# Nanobody designs against a contact-dependent growth inhibition immunity protein

The target is a contact-dependent growth inhibition system immunity protein from Pseudomonadota.

Target sequence: MQNLKEIYISNYKTFDYFVNAYFHQDWREEAKNSEAILELFLTSEDIENIRSLKKDVENIIENEDINQFFTKNVRYFDPKYDFLESGIWQGVSNEAWFKFVDNKLDIFLS

Starting nanobody, numbered sequentially along the chain: QVQLVESGGGLVQAEGSLRLSCLVSGDVFSKYPLGWYRQAPGKQREFVARIFRGGSTNYADSVRGRFTISKDNSKKTLYLQMGSLQPEDTAVYYCRLNSFSSYWGQGTQVTVSS

Co-folded model of the target and the binder:
């Protein structure tokens, strides 16, 4: 019937979960843009998972070539084609997107 | 390999109740969010309910308060308890595993008569 496709796996287990579960092949059926996806994660996951994602995002920003990491590890979402909630296009670089996520998580956990 | 098999659909009168089941094969049941969607004839498929890895739930506004999503990890089974059913709930109901690719069941028909 349906074969399990390759699950995307990096050195960052919670980031892997976040991308695989929230930016899956059909994620646009659930949200307009990545900010809405992040809000869904924040309202749906326990605090330990949220702290773990924050740690992974910090480590990715600090230790990885962001563009190479993103191209290798994130398939169904490209920040260059992300949209504001209003539907207005607002593409950002991969680095800017990671910093946006980091800041949003920092604010949530403060 | 992942298979999702829905059951429990049928004909029920308005204001009635029905419980849907979805058996999930493979070592993925407890690792990803699971959900229910539905599609009425001539309409787009719509989200109904989702349960996340940690047990939190999310519902479409049209079913909030009437439907309850739950799961039994030991049986690898996802449930949808549907109460206060109305004719507009008539649809094919699909379970879904939220993972890298789309994993859908084949669907189970729910028909609500007046």
């Amino acid at each position: 019937m349906q074969n399990l496709k390759e699950i995307y796996i990096s050195n960052y287990k919670t980031f892997d979960y976040f991308v695989n579960a929230y930016f899956h092949q059909d994620w646009r059926e659930e949200a307009k843009n990545s900010e809405a996806i992040l809000e869904l994660f924040l309202t749906s996951e326990d605090i330990e998972n949220i702290r773990s994602l924050k740690k992974d995002v910090e480590n990715i920003i600090e230790n990885e070539d962001i563009n190479q990491f993103f191209t290798k590890n994130v398939r169904y979402f490209d920040p260059k084609y992300d949209f504001l909630e209003s539907g207005i296009w607002q593409g950002v670089s991969n680095e800017a997107w990671f910093k946006f996520v980091d800041n949003k998580l920092d604010i949530f956990l403060s | 390999q992942v298979q999702l098999v829905e059951s429990g659909g049928g004909l029920v009168q308005a204001e009635g109740s029905l419980r849907l089941s979805c058996l999930v094969s493979g070592d993925v049941f407890s690792k990803y969010p699971l959900g229910w969607y539905r599609q009425a004839p001539g309409k787009q498929r719509e989200f109904v309910a989702r349960i996340f890895r940690g047990g939190s739930t999310n519902y479409a506004d049209s079913v909030r308060g009437r439907f309850t999503i739950s799961k039994d990890n030991s049986k690898k089974t996802l449930y949808l308890q549907m109460g206060s059913l109305q004719p507009e709930d008539t649809a094919v109901y699909y379970c879904r595993l939220n993972s890298f690719s789309s994993y859908w069941g084949q669907g189970t028909q729910v028909t609500v008569s007046s």

All structures and effects on binding described here are computed predictions that have not been tested experimentally.

## 1. S to N at position 56

Changing S to N at position 56, in CDR2, gave a design that outperformed the starting nanobody in silico. Both side chains hydrogen-bonded to the backbone of target S44, so the contacts did not explain the gain. N56 was carried forward.

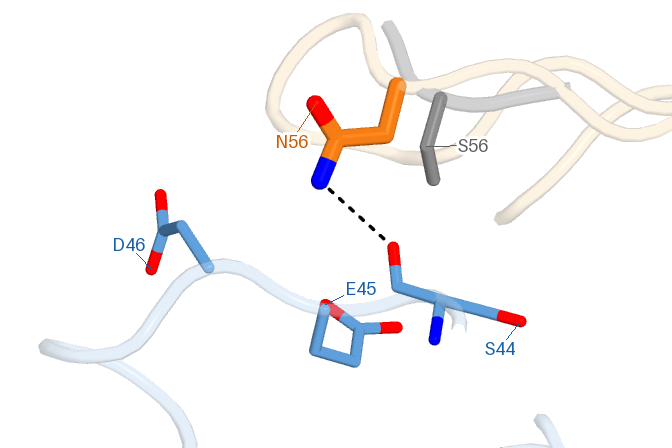
S to N at position 56 near target S44, E45 and D46, with the old side chain gray, the new one orange and the target's residues blue. In every panel, a dashed line is a polar contact in that particular model; the text counts only contacts that most of the models share.

## 2. N to H at position 56

With N changed to H at position 56, the design underperformed the best design so far in silico. Histidine rested against target S44 but lost the backbone hydrogen bond, which the smaller serine and asparagine were perhaps better shaped to make. N56 stayed.

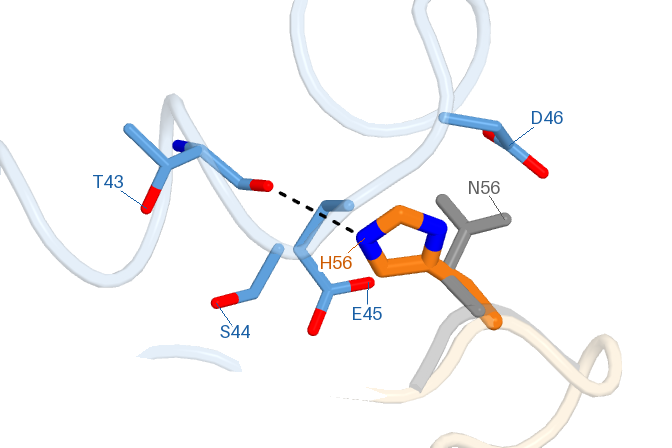
N to H at position 56, beside target T43, S44, E45 and D46.

## 3. N to D at position 98

The change from N to D at position 98, in CDR3, underperformed in silico. Asparagine had lain against target H24 and hydrogen-bonded to target E30. The aspartate design could not be placed reliably, though repulsion from E30 is a plausible cause. N98 was retained.

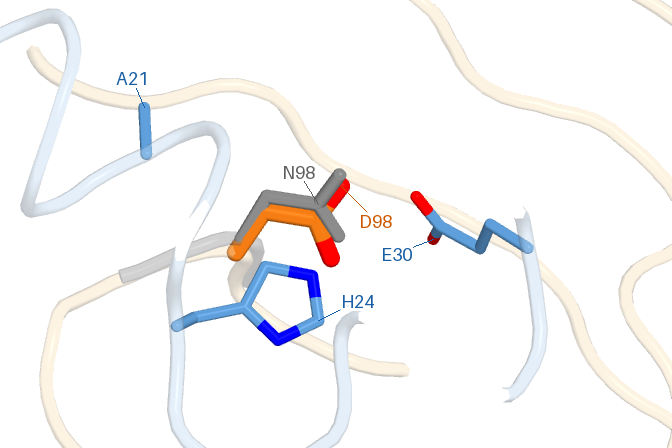
N to D at position 98, near target A21, H24 and E30.

## 4. F to K at position 100

Changing F to K at position 100, in CDR3, outperformed the best design so far in silico. Lysine gave up phenylalanine's packing against target E6, R75 and Y76 and settled against target N20, keeping the backbone hydrogen bonds to N20 and Q25. A flexible, charged side chain may suit this largely polar site, although no salt bridge appeared. K100 was adopted.

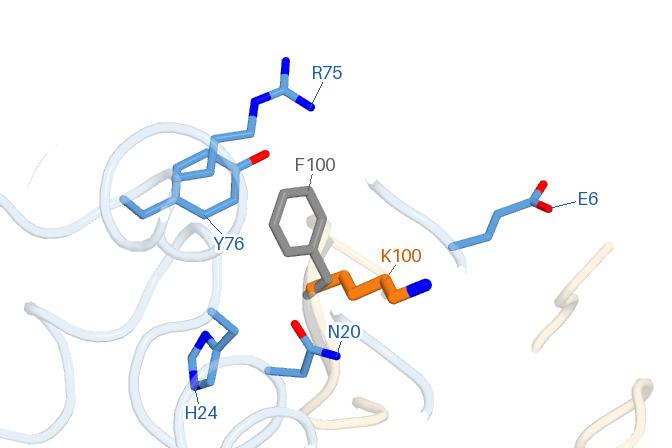
F to K at position 100, with target E6, N20, H24, R75 and Y76.

## 5. N to A at position 98

A design with N changed to A at position 98 underperformed in silico. Alanine still touched target H24 but could not hydrogen-bond to E30. The nanobody shifted, gaining contacts through its F47 and R50 while losing others, including its R45 salt bridge with target E29. The missing polar group may have loosened the fit, and N98 remained.

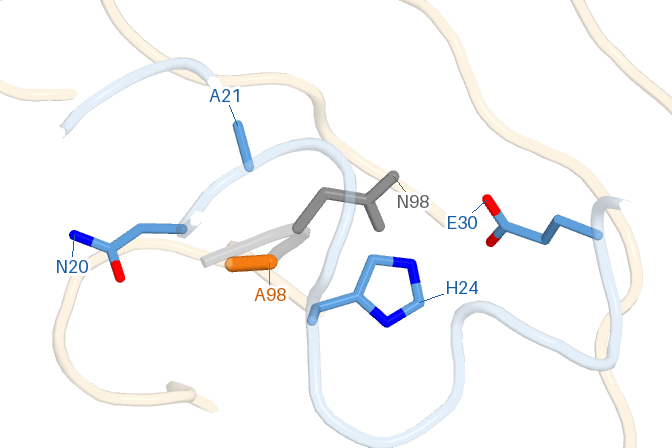
N to A at position 98, near target N20, A21, H24 and E30.

## 6. K to S at position 31

Changing K to S at position 31, in CDR1, left in silico performance about level with the best design so far. Each side chain only grazed target Y17, suggesting that this position contributed little. K31 was kept.

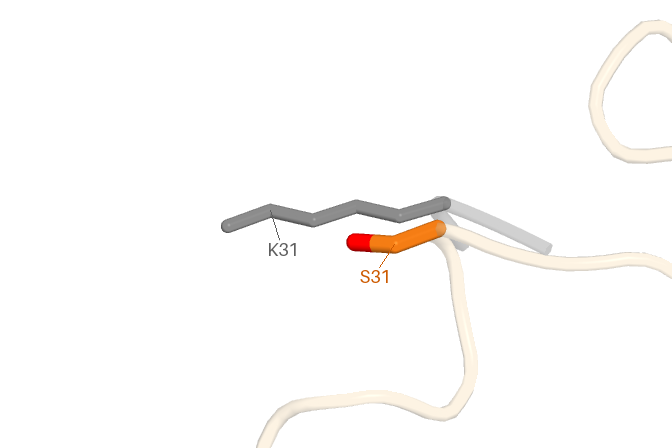
K to S at position 31, with no target residue close enough to be drawn.

## 7. N to Y at position 98 and S to D at position 101

Together, N to Y at position 98 and S to D at position 101 outperformed the best design so far in silico. Tyrosine kept the packing on target H24 without the hydrogen bond to E30. Serine had only brushed target Q25 and Y76, whereas aspartate formed a salt bridge with target R75.

The nanobody also moved: its framework F47 met target E29 and E30, while its Y32, Y37 and R45 lost contacts. Neither CDR3 change could be credited alone, and both were carried forward.

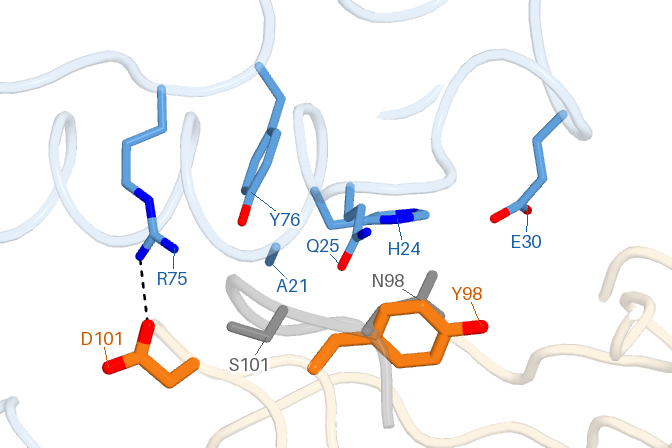
N to Y at position 98 and S to D at position 101, with target A21, H24, Q25, E30, R75 and Y76.

## 8. Y to L at position 98

The design with Y changed to L at position 98 underperformed by a wide margin in silico. Leucine still packed on target H24, but nanobody F47 lost its hold on target E29, and nanobody R50 lost its hydrogen bond to the backbone of target A21. As with alanine, touching H24 seemed insufficient; tyrosine's ring or polar tip may have supported the surrounding interface. Y98 stayed.

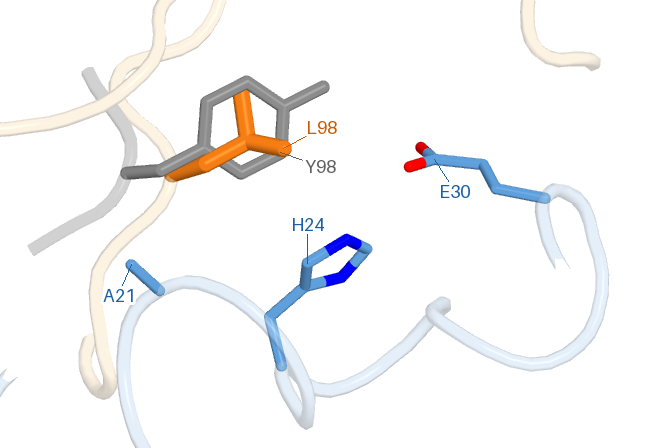
Y to L at position 98, near target A21, H24 and E30.

## 9. K to F at position 100

Changing K to F at position 100 greatly underperformed the best design so far in silico. Lysine had packed on target K5 and N20, despite sharing K5's charge. Phenylalanine reached target Y8, V19, N20, R75 and Y76 and made backbone hydrogen bonds to N20 and Q25. However, the nanobody shifted and its F47 left target E29 and E30, so seating the ring may have cost more than it gained. K100 was retained.

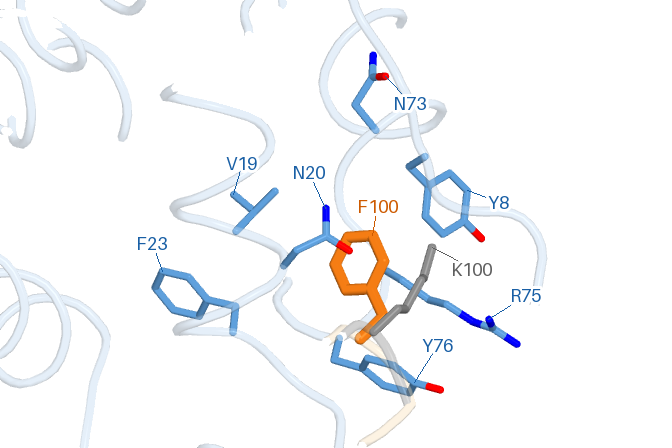
K to F at position 100, with the old binder laid onto the new pose and target Y8, V19, N20, F23, N73, R75 and Y76 drawn.

## 10. P to V at position 33

With P changed to V at position 33, in CDR1, the design underperformed severely in silico. Proline had packed against Y17 and A21 on a target helix, and the valine design yielded no dependable pose. Proline's ring may both fit this patch and hold the loop in shape. P33 remained.

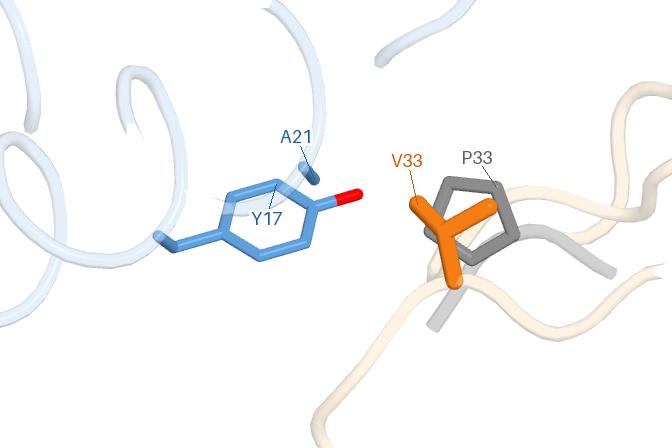
P to V at position 33, beside target Y17 and A21.

## 11. G to L at position 54

The change from G to L at position 54, in CDR2, outperformed the best design so far in silico. Glycine had scarcely reached target S44, whereas leucine lay against the target's loop residues E45 and D46, probably filling unused space. Nearby, nanobody N56 exchanged a hydrogen bond to the backbone of target T43 for one to S44. L54 was adopted.

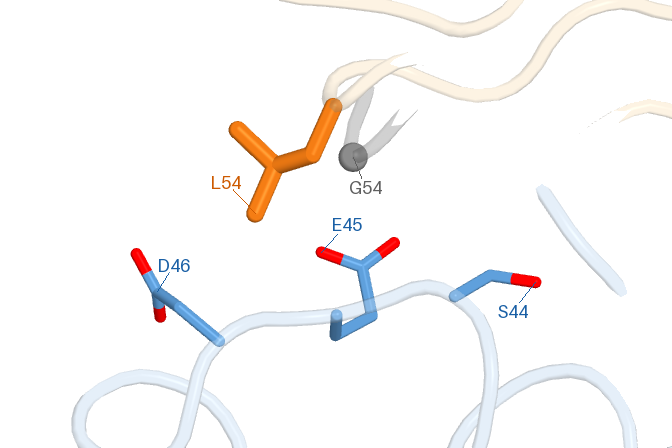
G to L at position 54, near target S44, E45 and D46.

## 12. L to V at position 54 and D to N at position 101

Combining L to V at position 54 with D to N at position 101 underperformed in silico. The shorter valine touched target S44 and E45 but no longer D46, and neutral asparagine lost the salt bridge to target R75. Either loss could have mattered, and a new salt bridge between nanobody K100 and target D16 evidently did not compensate. Neither change was kept.

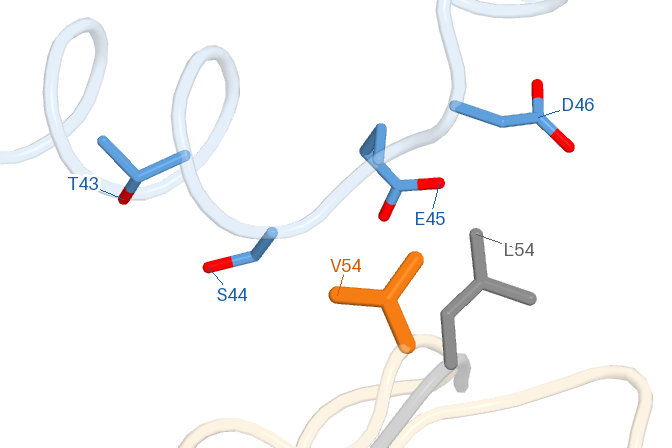
L to V at position 54, with target T43, S44, E45 and D46.

## 13. N to L at position 58

Changing N to L at position 58, in CDR2, outperformed the best design so far in silico. Leucine packed against target E30, to which asparagine had hydrogen-bonded. Nanobody Y37 and Y98 gained hydrogen bonds to E30, and nanobody R96 replaced R50 in bonding to target H24. The nonpolar side chain may have freed E30 for better-placed partners. L58 was carried forward.

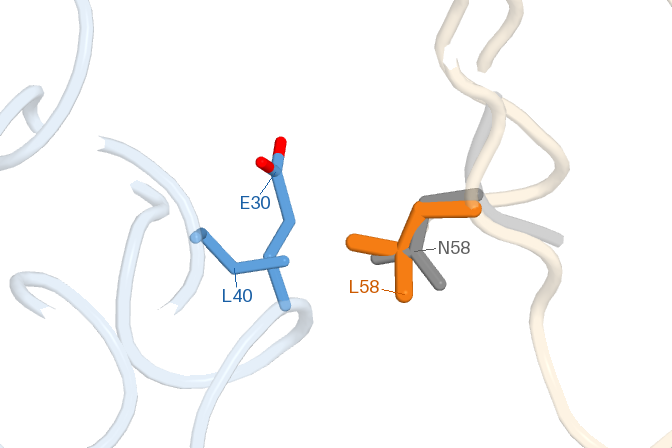
N to L at position 58, near target E30 and L40.

## 14. R to T at position 50 and L to F at position 58

In silico, R to T at position 50 together with L to F at position 58 underperformed heavily. Arginine had formed a salt bridge with target E30 and a hydrogen bond to the backbone of target A21; threonine offered only a hydrogen bond to E30. Phenylalanine packed on E30 as leucine had, while nanobody Y37, R96 and Y98 lost contacts. Either the missing charge or the bulkier ring could have disturbed this CDR2 site. R50 and L58 stayed.

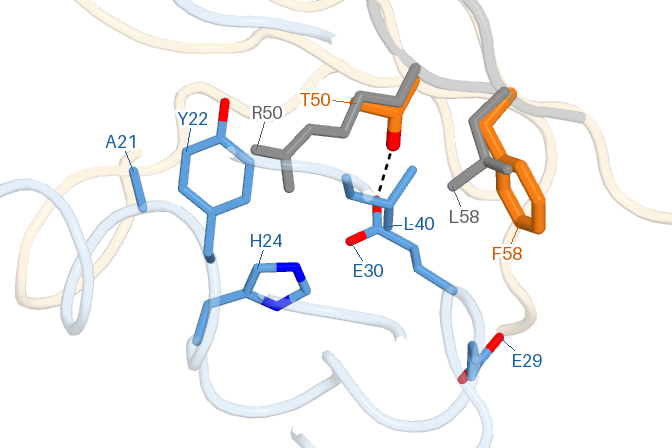
R to T at position 50 and L to F at position 58, with target A21, Y22, H24, E29, E30 and L40.

## 15. R to P at position 53

The change from R to P at position 53, in CDR2, fell far below the best design so far in silico. Arginine had packed against and hydrogen-bonded to target Y17 while forming a salt bridge with target E45. Proline hardly reached either, and the nanobody shifted, losing its R45 salt bridge with target D26. Lost reach and charge, perhaps with backbone strain, were likely causes. R53 was retained.

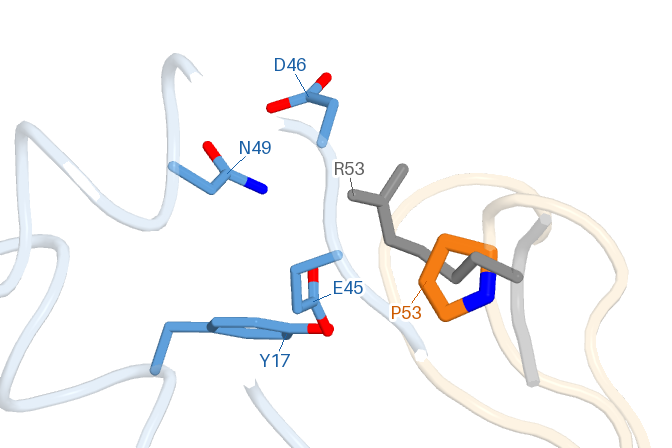
R to P at position 53, near target Y17, E45, D46 and N49.

## 16. L to N at position 54

With L changed to N at position 54, the design roughly matched the best design so far in silico. Asparagine traded packing on target E45 and D46 for packing on S44 and hydrogen bonds with the backbone of T43 and S44. Nanobody R50 also regained its bond to target H24. Polar and nonpolar contacts apparently served similarly here, and L54 was kept.

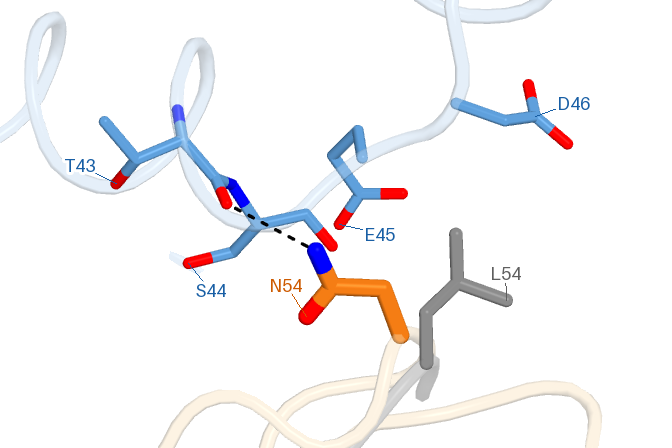
L to N at position 54, beside target T43, S44, E45 and D46.

## What the predictions favor against this target

Design 13 was the best overall and far outperformed the starting nanobody in silico, carrying L54, N56, L58, Y98, K100 and D101.

Final sequence: QVQLVESGGGLVQAEGSLRLSCLVSGDVFSKYPLGWYRQAPGKQREFVARIFRLGNTLYADSVRGRFTISKDNSKKTLYLQMGSLQPEDTAVYYCRLYSKDSYWGQGTQVTVSS

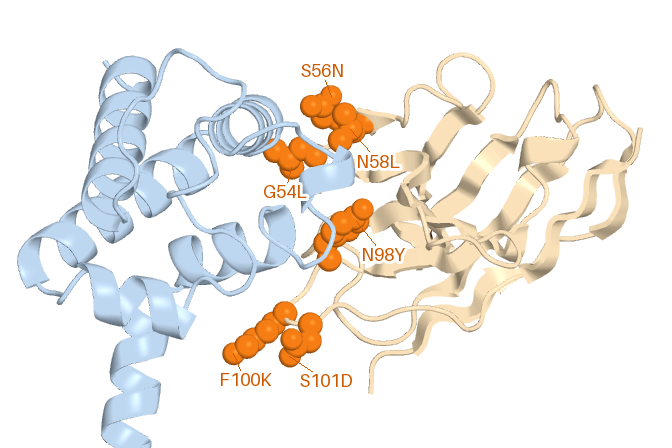
The final complex, with the target pale blue, the nanobody pale orange and the side chains that differ from the start as orange spheres.

The predictions favor meeting the target's acidic residues with arginines: nanobody R50 at E30, R53 at E45, and R45 and R96 at D26. Around target E30 and H24, they favor tyrosine at 98 and leucine at 58, supported by framework Y37 and F47. Nanobody P33 covered target Y17 and A21, while F52, never varied, covered target Y22, L40 and S44.

Near target S44, they favor asparagine at 56 and either leucine or asparagine at 54. In CDR3, they favor lysine at 100, beside target N20, and aspartate at 101, opposite target R75, though position 101 was never changed alone.

The predictions argue against valine at 33, proline at 53, histidine at 56, phenylalanine at 100, and aspartate, alanine or leucine at 98. They also disfavor pairing threonine at 50 with phenylalanine at 58, or valine at 54 with asparagine at 101.